Reshaping a nanobody against poly-beta-1,6-N-acetyl-D-glucosamine synthase

The starting design was a 119-residue nanobody that sat across a helix and neighbouring loops of its target, poly-beta-1,6-N-acetyl-D-glucosamine synthase. All structures and binding effects described here were inferred by computation, and none was measured.

Target sequence: METKDSYFISVIIPAYNEEKTVAEIIAKVAAVDLNKEIIVVNDGSTDSTLSVLEGIKDKYGLKIINLPENRGKGFAIRKGIQKSRGDIILTQDADLETDPSEYHKILEPILSGRTKIVFGSRFLGKINKMNKFNYIGNRLLTALANILYGIKITDEATVYKVFMRSVLDGIELKANRFELCPELVAKFAKRRYKIIEVPISFQGRSKNEGKKVRLRDGFAAIWTLLKYRFTE

Starting nanobody, numbered sequentially along the chain: QLQLVESGGGLVQAGGSLRLSCTASGRTSRMGWFRQGPGKEREFVALILIRSGYTYYADSVKGRFTISRDNAKNTLYLQMNSLKSEDTAVYYCAAVGPGSSRGVEYDYWGKGTRVTVSS

The predicted pose of the binder on its target:
């Protein structure tokens, strides 16, 4: 019997109203030659996202978790993690803004034993298009996280937060929406995990096609960083 | 118990080449090379995934070093070209055993082989 690679990756894909992109991103994820499972969490989509997913389920061996209503990206990711069995957790958005062909580069620091946590940094890589307020907002959130937790990262809100499942031992993730990103940063930093950043590419959507970060989500992220600095 | 035996180290002039070998006594899932220079911490050099053959390199050695494996001999190689004085170190072979389902930590280490690059 052939020697099995000793890692197994759970790719978690939260999807909400991504009927136009979800099949293509899943095909790109499936094409990456890594030992992995693909878990898609349909977060109460109101468009054809679920029917697209069901149509490709057998082709890519997908595990589909269907939520009857939108519960938020953070909730969807937490649910995907709960149902996953991989030693490494990798989050992938259901749009085409990031590129799964970069997975090998992102995984290298974990596979080489240098760290248990890798963030893909858009600001160390190439950004083709990004909403100016999202850019500034992320830079400010990243600066706040660095100051509060004594760390040196460049992209707090990155899609590509990749980590060993064991990092979550003793951690209860609670965020339901965008604040999962700052929650992960806070809880990793408080436990003194080494975070290595890897440059990634980013292809932003047009204003009319892209998702919008609401002001409420920005305040929730700030509050999450402040809350966990002084509590638990 | 998996045993790893390195060989091929030595003294070489800057710009020169060496090939390191590491023979494993049993099955492995991932093998790699690490090095420890004088007064420095051990650092990653290169690794290879046994099943897929995919290779990874530290930035400091990309384009100069090549990792490969001979499955018939159960032997890992590191071809080191265009050597620099900064490459002077003890080079260690490391492996993840087949029973290590969590996959990230290298459980088995060789005793090392010294490489000295003179200017």
């Amino acid at each position: 019997m052939e020697t099995k690679d000793s890692y197994f990756i759970s790719v978690i894909i939260p999807a909400y109203n991504e009927e136009k992109t979800v099949a293509e991103i899943i095909a790109k994820v499936a094409a990456v030659d890594l030992n992995k499972e693909i878990i898609v969490v349909n977060d109460g989509s109101t468009d054809s996202t679920l029917s697209v997913l069901e149509g490709i389920k057998d082709k890519y061996g997908l595990k589909i978790i269907n939520l009857p209503e939108n519960r938020g990206k953070g909730f969807a990711i937490r649910k995907g993690i709960q149902k996953s069995r991989g030693d490494i957790i990798l989050t992938q958005d259901a749009d085409l803004e990031t590129d799964p062909s970069e997975y090998h580069k992102i995984l290298e620091p974990i596979l080489s034993g240098r760290t248990k946590i890798v963030f893909g940094s858009r600001f160390l890589g190439k950004i083709n298009k990004m909403n100016k307020f999202n850019y500034i907002g992320n830079r400010l959130l990243t600066a706040l996280a660095n100051i509060l937790y004594g760390i040196k990262i460049t992209d707090e809100a990155t899609v590509y937060k990749v980590f060993m499942r064991s990092v979550l031992d003793g951690i209860e993730l609670k965020a339901n929406r965008f604040e999962l990103c700052p929650e992960l940063v806070a809880k990793f930093a408080k436990r003194r995990y080494k975070i290595i950043e890897v440059p990634i590419s980013f292809q932003g959507r047009s204003k009319n096609e892209g998702k919008k970060v609401r002001l409420r989500d920005g305040f929730a992220a700030i509050w999450t960083l402040l809350k966990y600095r002084f509590t638990e | 118990q998996l045993q790893l035996v390195e060989s091929g180290g030595g003294l070489v002039q800057a710009g020169g080449s060496l090939r390191l070998s590491c023979t494993a006594s049993g099955r492995t899932s991932r093998m790699g090379w690490f090095r420890q220079g004088p007064g420095k911490e051990r650092e990653f050099v290169a690794l290879i995934l046994i099943r897929s053959g995919y290779t990874y390199y530290a930035d400091s050695v990309k384009g100069r070093f090549t990792i490969s494996r001979d499955n018939a001999k159960n032997t890992l190689y590191l071809q080191m070209n265009s050597l620099k004085s900064e490459d002077t170190a003890v080079y260690y072979c490391a492996a993840v055993g087949p029973g290590s389902s969590r996959g990230v930590e290298y459980d088995y280490w060789g005793k090392g082989t010294r490489v000295t690059v003179s200017s």

The binder's Arg30, Phe44, Leu47, Tyr54, Tyr56 and Tyr106 covered a helical face formed by target His104, Glu108, Leu111 and Ser112. Binder Ser29, Leu49, Ile50, Arg51 and Gly103 met the target's N-terminal loop between Thr3 and Tyr7, while binder Val104 rested on target Ile110 and Met164.

Round 1 tried I50T+Y56R, and predicted affinity fell sharply. Binder Ile50 had rested on target Thr3, while Tyr56 had hydrogen-bonded to target His104 and lain against Glu108 and Leu111. The variant could not be placed reliably. A flexible arginine may be a poor substitute for a flat ring on this helix, although the two swaps were not tested separately.

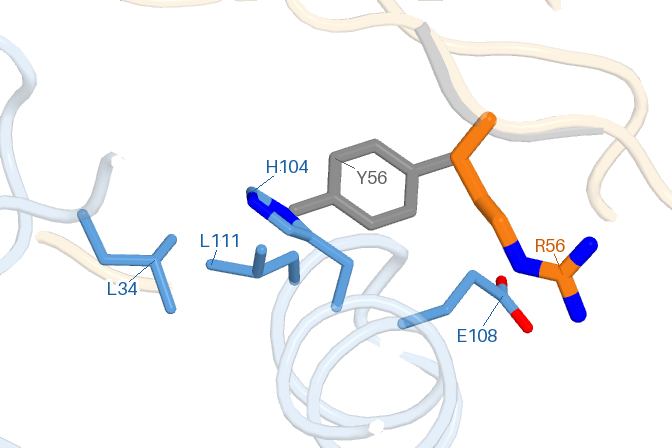
Y56R is overlaid on the earlier pose near target His104, Glu108 and Leu111, with the old side chain gray, the new one orange and target residues blue. Only one of the repeated predictions is pictured each time, with dashes for its possible hydrogen bonds; the description keeps to bonds found in a majority of the models.

Round 2 applied I50T+Y54Q to the starting design and was inferior by the score. Binder Tyr54 had lain against target His104, and Ile50 against target Thr3. Both replacements offered less nonpolar surface, a possible cause, but no dependable pose emerged to show their contacts.

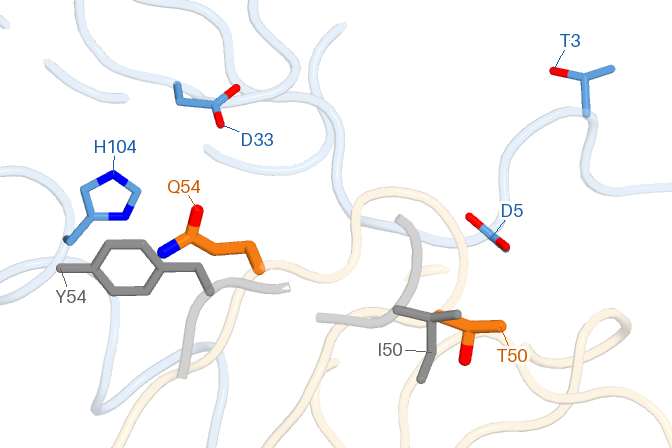
Y54Q and I50T are shown with target Thr3, Asp5, Asp33 and His104.

In round 3, S29G raised predicted affinity and gave a new running best. Binder Ser29 had touched target Asp5 and hydrogen-bonded to Ser6. Glycine made no lasting contact, and the backbone bond from binder Gly103 to target Ser6 also disappeared. These losses do not explain the gain, though glycine's backbone freedom may have suited the binder's loop.

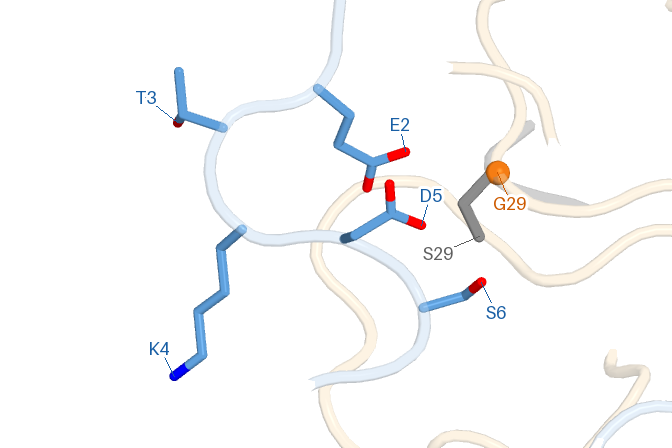
S29G appears beside the target stretch from Glu2 to Ser6.

The swaps of round 4, G97A+G99D, were expected to help and were carried forward. Binder Ala97 grazed target Ser6 where glycine had made no stable contact, while Asp99 gave up a faint contact with target Glu2. So little changed at the interface that the cause is unclear. Replacing glycines may have steadied the binder's long loop.

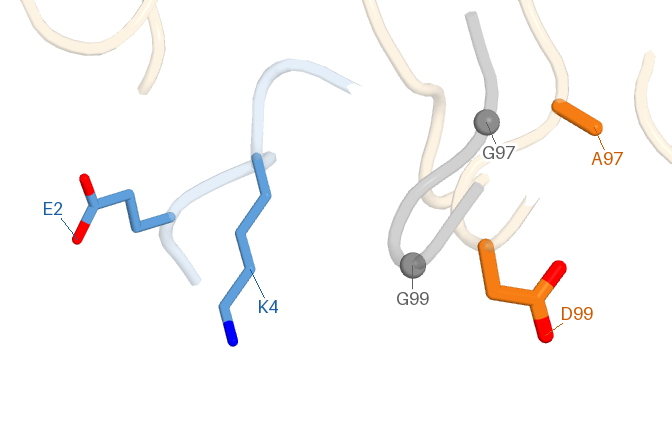
G97A and G99D are drawn with target Glu2 and Lys4.

With R30W+S101K in round 5, predicted affinity fell. Binder Arg30 had hydrogen-bonded to the backbone of target Leu111, whereas tryptophan lay against target Phe8 and Leu111 without that bond. Binder Lys101, like the serine before it, only brushed target Asp87. The nanobody shifted, its Leu49 losing contact with target Asp5 and its Ile50 with target Thr3 and Asp5. The bulky ring may have displaced it.

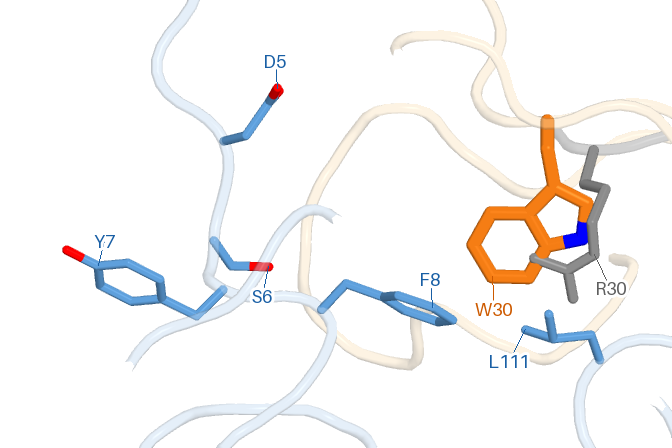
R30W is shown among target Asp5, Ser6, Tyr7, Phe8 and Leu111.

Round 6 combined I50V+T55P+V104G, which was superior by the score and became the running best. Binder Val50 still touched target Thr3 but lacked the backbone bond to Asp5 that isoleucine had by then acquired. Binder position 55 made no persistent contact before or after, and Gly104 surrendered valine's packing against target Ile110 and Met164. The contacts do not account for the improvement; proline and glycine may have acted through backbone shape.

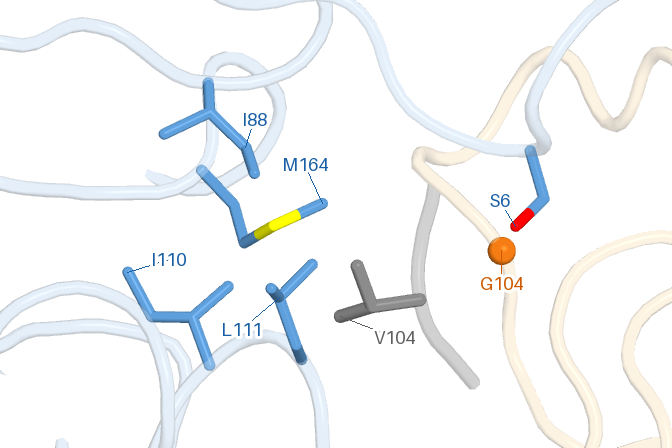
V104G is shown near target Ile110, Leu111 and Met164.

G29S+R30Y+R51Y, in round 7, was expected to hurt badly. Binder Arg51 had been forming a salt bridge with target Glu2, and Arg30 a hydrogen bond to the backbone of target Leu111. The variant had no trustworthy placement. Neutral tyrosines probably replaced these arginines poorly, but undoing the favorable glycine at binder position 29 could also have contributed.

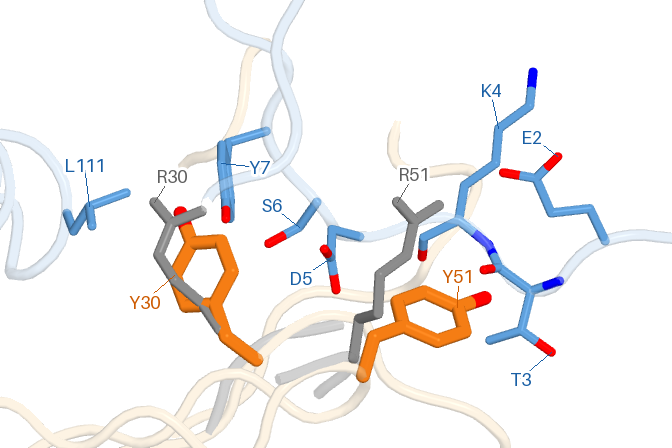
R51Y and R30Y are overlaid on the earlier pose beside target Glu2, Asp5, Ser6 and Leu111.

Round 8 tested Y54N alone, and predicted affinity fell steeply. The binder's tyrosine had rested against target His104, and with asparagine the binding arrangement became uncertain. This single swap suggests that the ring mattered, since a short amide offers a histidine neither the same reach nor the same broad face.

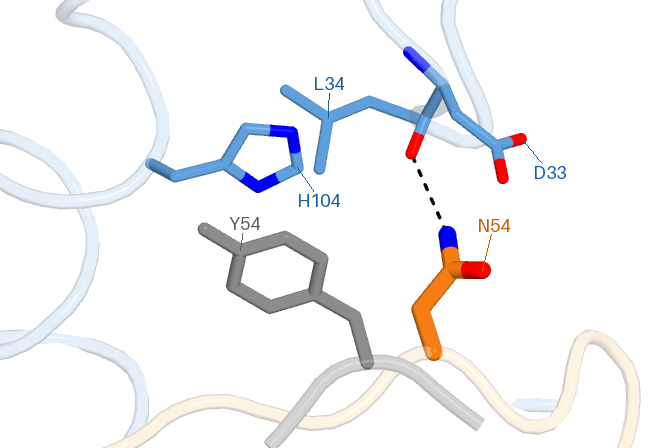
Y54N is drawn with target Asp33, Leu34 and His104.

S52D, the swap in round 9, was inferior by the score. Binder Ser52 had lightly touched target Asp33, and aspartate put a negative charge beside that acidic residue. Repulsion is the likely explanation, apparently outweighing a new hydrogen bond from the backbone of binder Ser100 to target Ser6.

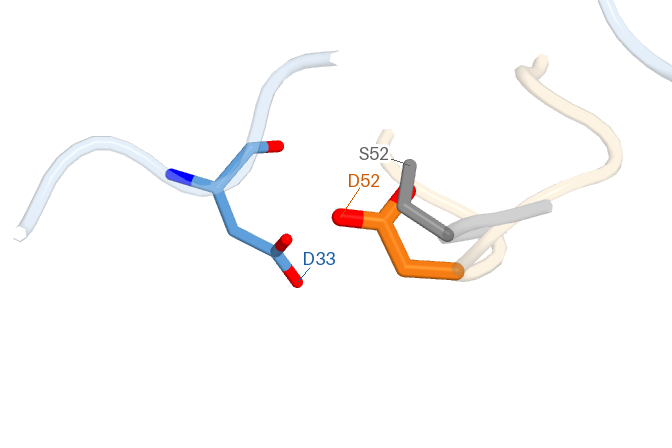
S52D appears next to target Asp33.

Round 10 introduced V50L+Y106W+D107E, and predicted affinity rose, so all three joined the running best. Binder Leu50 traded contact with target Thr3 for a backbone hydrogen bond to Asp5. Binder Trp106 kept tyrosine's packing on target Ser112 and its bond to the Leu111 backbone, and also bonded to the backbone of Ser112. Binder position 107 remained without a stable contact. An indole, with its broad face and hydrogen-bond donor, plausibly suits the exposed carbonyls at a helix end, though its share of the gain was not isolated.

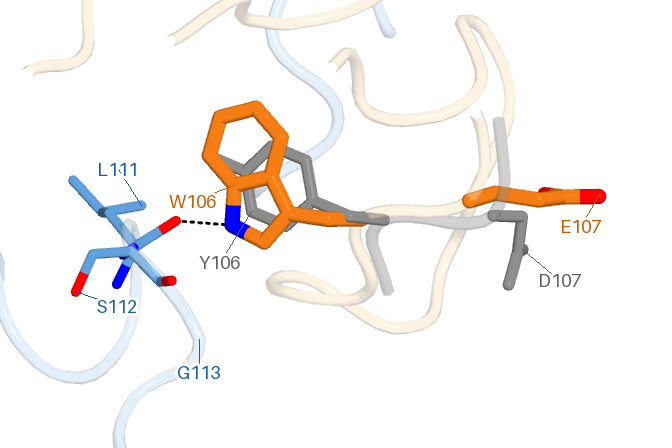
Y106W and D107E are shown with target Leu111, Ser112 and Gly113.

In round 11, R51Y+S52P+S100K was expected to hurt. Binder Tyr51 touched target Asn35 but lost arginine's links to Glu2 and Asp5, and binder Pro52 pressed against target Asp33. Binder Lys100 gained a salt bridge with target Asp87, a bond to the Ser6 backbone and packing along the N-terminal loop. However, the pose moved, and binder Arg30 lost the bonds it had developed to the backbone of target Asp5 and Ser6. The new contacts apparently did not repay those losses.

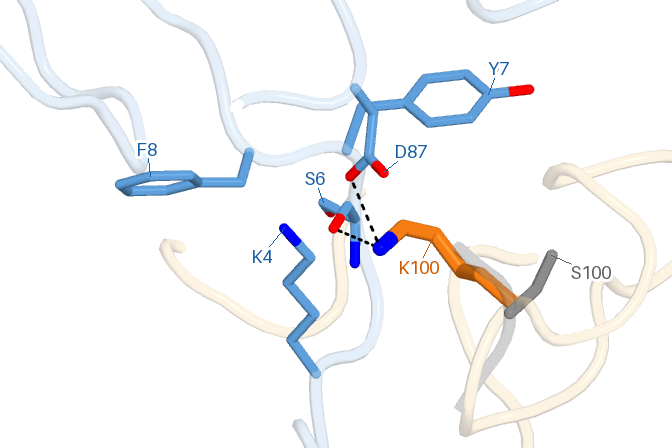
S100K is drawn among target Lys4, Ser6, Tyr7, Phe8 and Asp87.

Round 12 brought L50H+Y54Q+S101Y, which was far inferior by the score. Binder His50 kept the backbone bond to target Asp5 and touched Thr3, binder Gln54 still met target His104, and binder Tyr101 hydrogen-bonded to target Lys4. Binder Ala97 lost its bond to target Ser6, and Arg30 changed how it bonded to that serine. These modest changes hardly explain so large a drop, although losing the binder's ring at position 54 fits rounds 2 and 8.

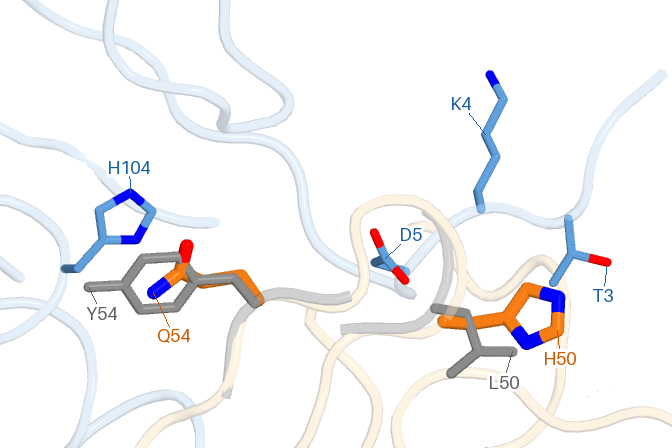
L50H and Y54Q appear with target Thr3, Lys4, Asp5 and His104.

After Y56T+D99L in round 13, predicted affinity fell a long way. Binder Tyr56 had spanned target His104, Glu108 and Leu111, while Asp99 had only skimmed target Thr3 and Ser6. The variant's position was unresolved. Threonine is probably too short to cover that helical face, but the added leucine may share the blame.

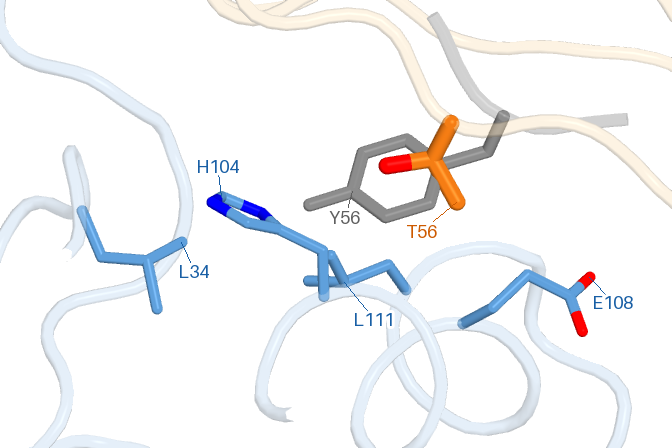
Y56T is shown against target Leu34, His104, Glu108 and Leu111.

The pair in round 14, R51W+Y54W, was expected to hurt severely. Binder Trp54 stayed against target His104 and added a hydrogen bond to it. Binder Trp51 kept its backbone bond to target Asp5 and reached Leu34 and Asn35, but the salt bridge with Glu2 was gone. Either the lost charge or the extra bulk could have been responsible.

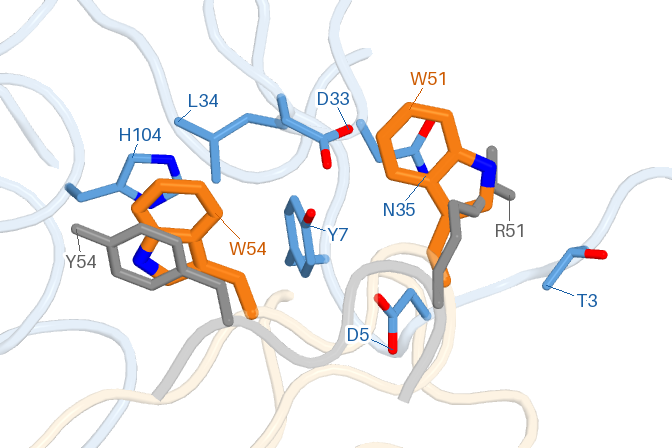
R51W and Y54W are drawn with target Asp5, Leu34, Asn35 and His104.

Round 15 tried S101R, which left predicted affinity essentially unchanged, and the running best stayed as it was. Like serine, the binder's new arginine only grazed target Asp87. Having an opposite charge nearby did not produce a salt bridge.

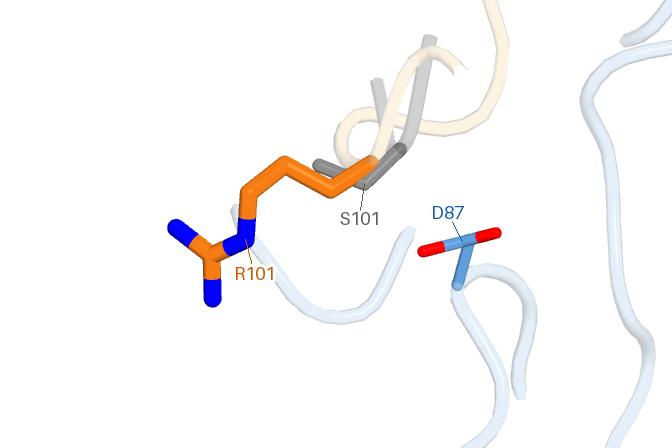
S101R appears near target Asp87.

The best design overall came from round 10 and was far superior to the start by the score, with a confidently predicted interface. It carried S29G+I50L+T55P+G97A+G99D+V104G+Y106W+D107E.

Final sequence: QLQLVESGGGLVQAGGSLRLSCTASGRTGRMGWFRQGPGKEREFVALILLRSGYPYYADSVKGRFTISRDNAKNTLYLQMNSLKSEDTAVYYCAAVAPDSSRGGEWEYWGKGTRVTVSS

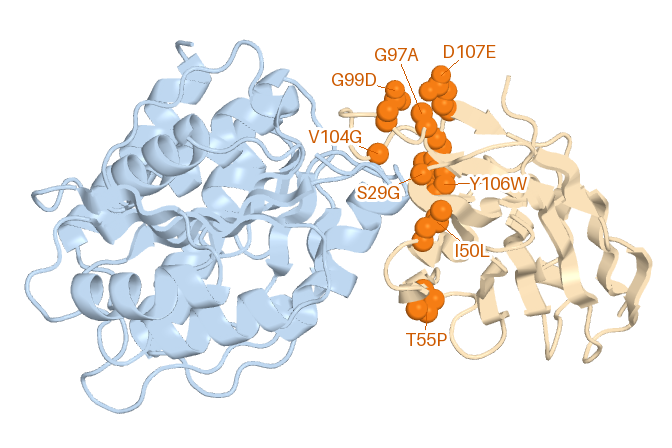
The whole final complex shows the target in pale blue and the binder in pale orange, with side chains that differ from the start as orange spheres.

The predictions favored a binder that covered the target's helix with aromatic and nonpolar side chains. Binder Tyr54 and Tyr56 lay at target His104, binder Phe44 and Leu47 covered target Glu108, Leu111 and Ser112, and binder Trp106 hydrogen-bonded to the helix end. At the target's acidic N-terminal loop, they favored arginines and backbone hydrogen bonds. Binder Arg30 linked the backbone of target Asp5 and Ser6 to that of Leu111, binder Arg51 paired with target Glu2, and the backbones of binder Leu50 and Ala97 held target Asp5 and Ser6, supported by packing from binder Leu49 and Val96. Glycine was preferred to serine at binder position 29.

The predictions disfavored a negative charge at binder position 52, beside target Asp33, and a small polar replacement for binder Tyr54. Every variant that replaced binder Arg30, Arg51 or Tyr56 also fared worse, although always alongside other swaps. Keeping those side chains was the better choice in the models, even when a variant offered new contacts elsewhere.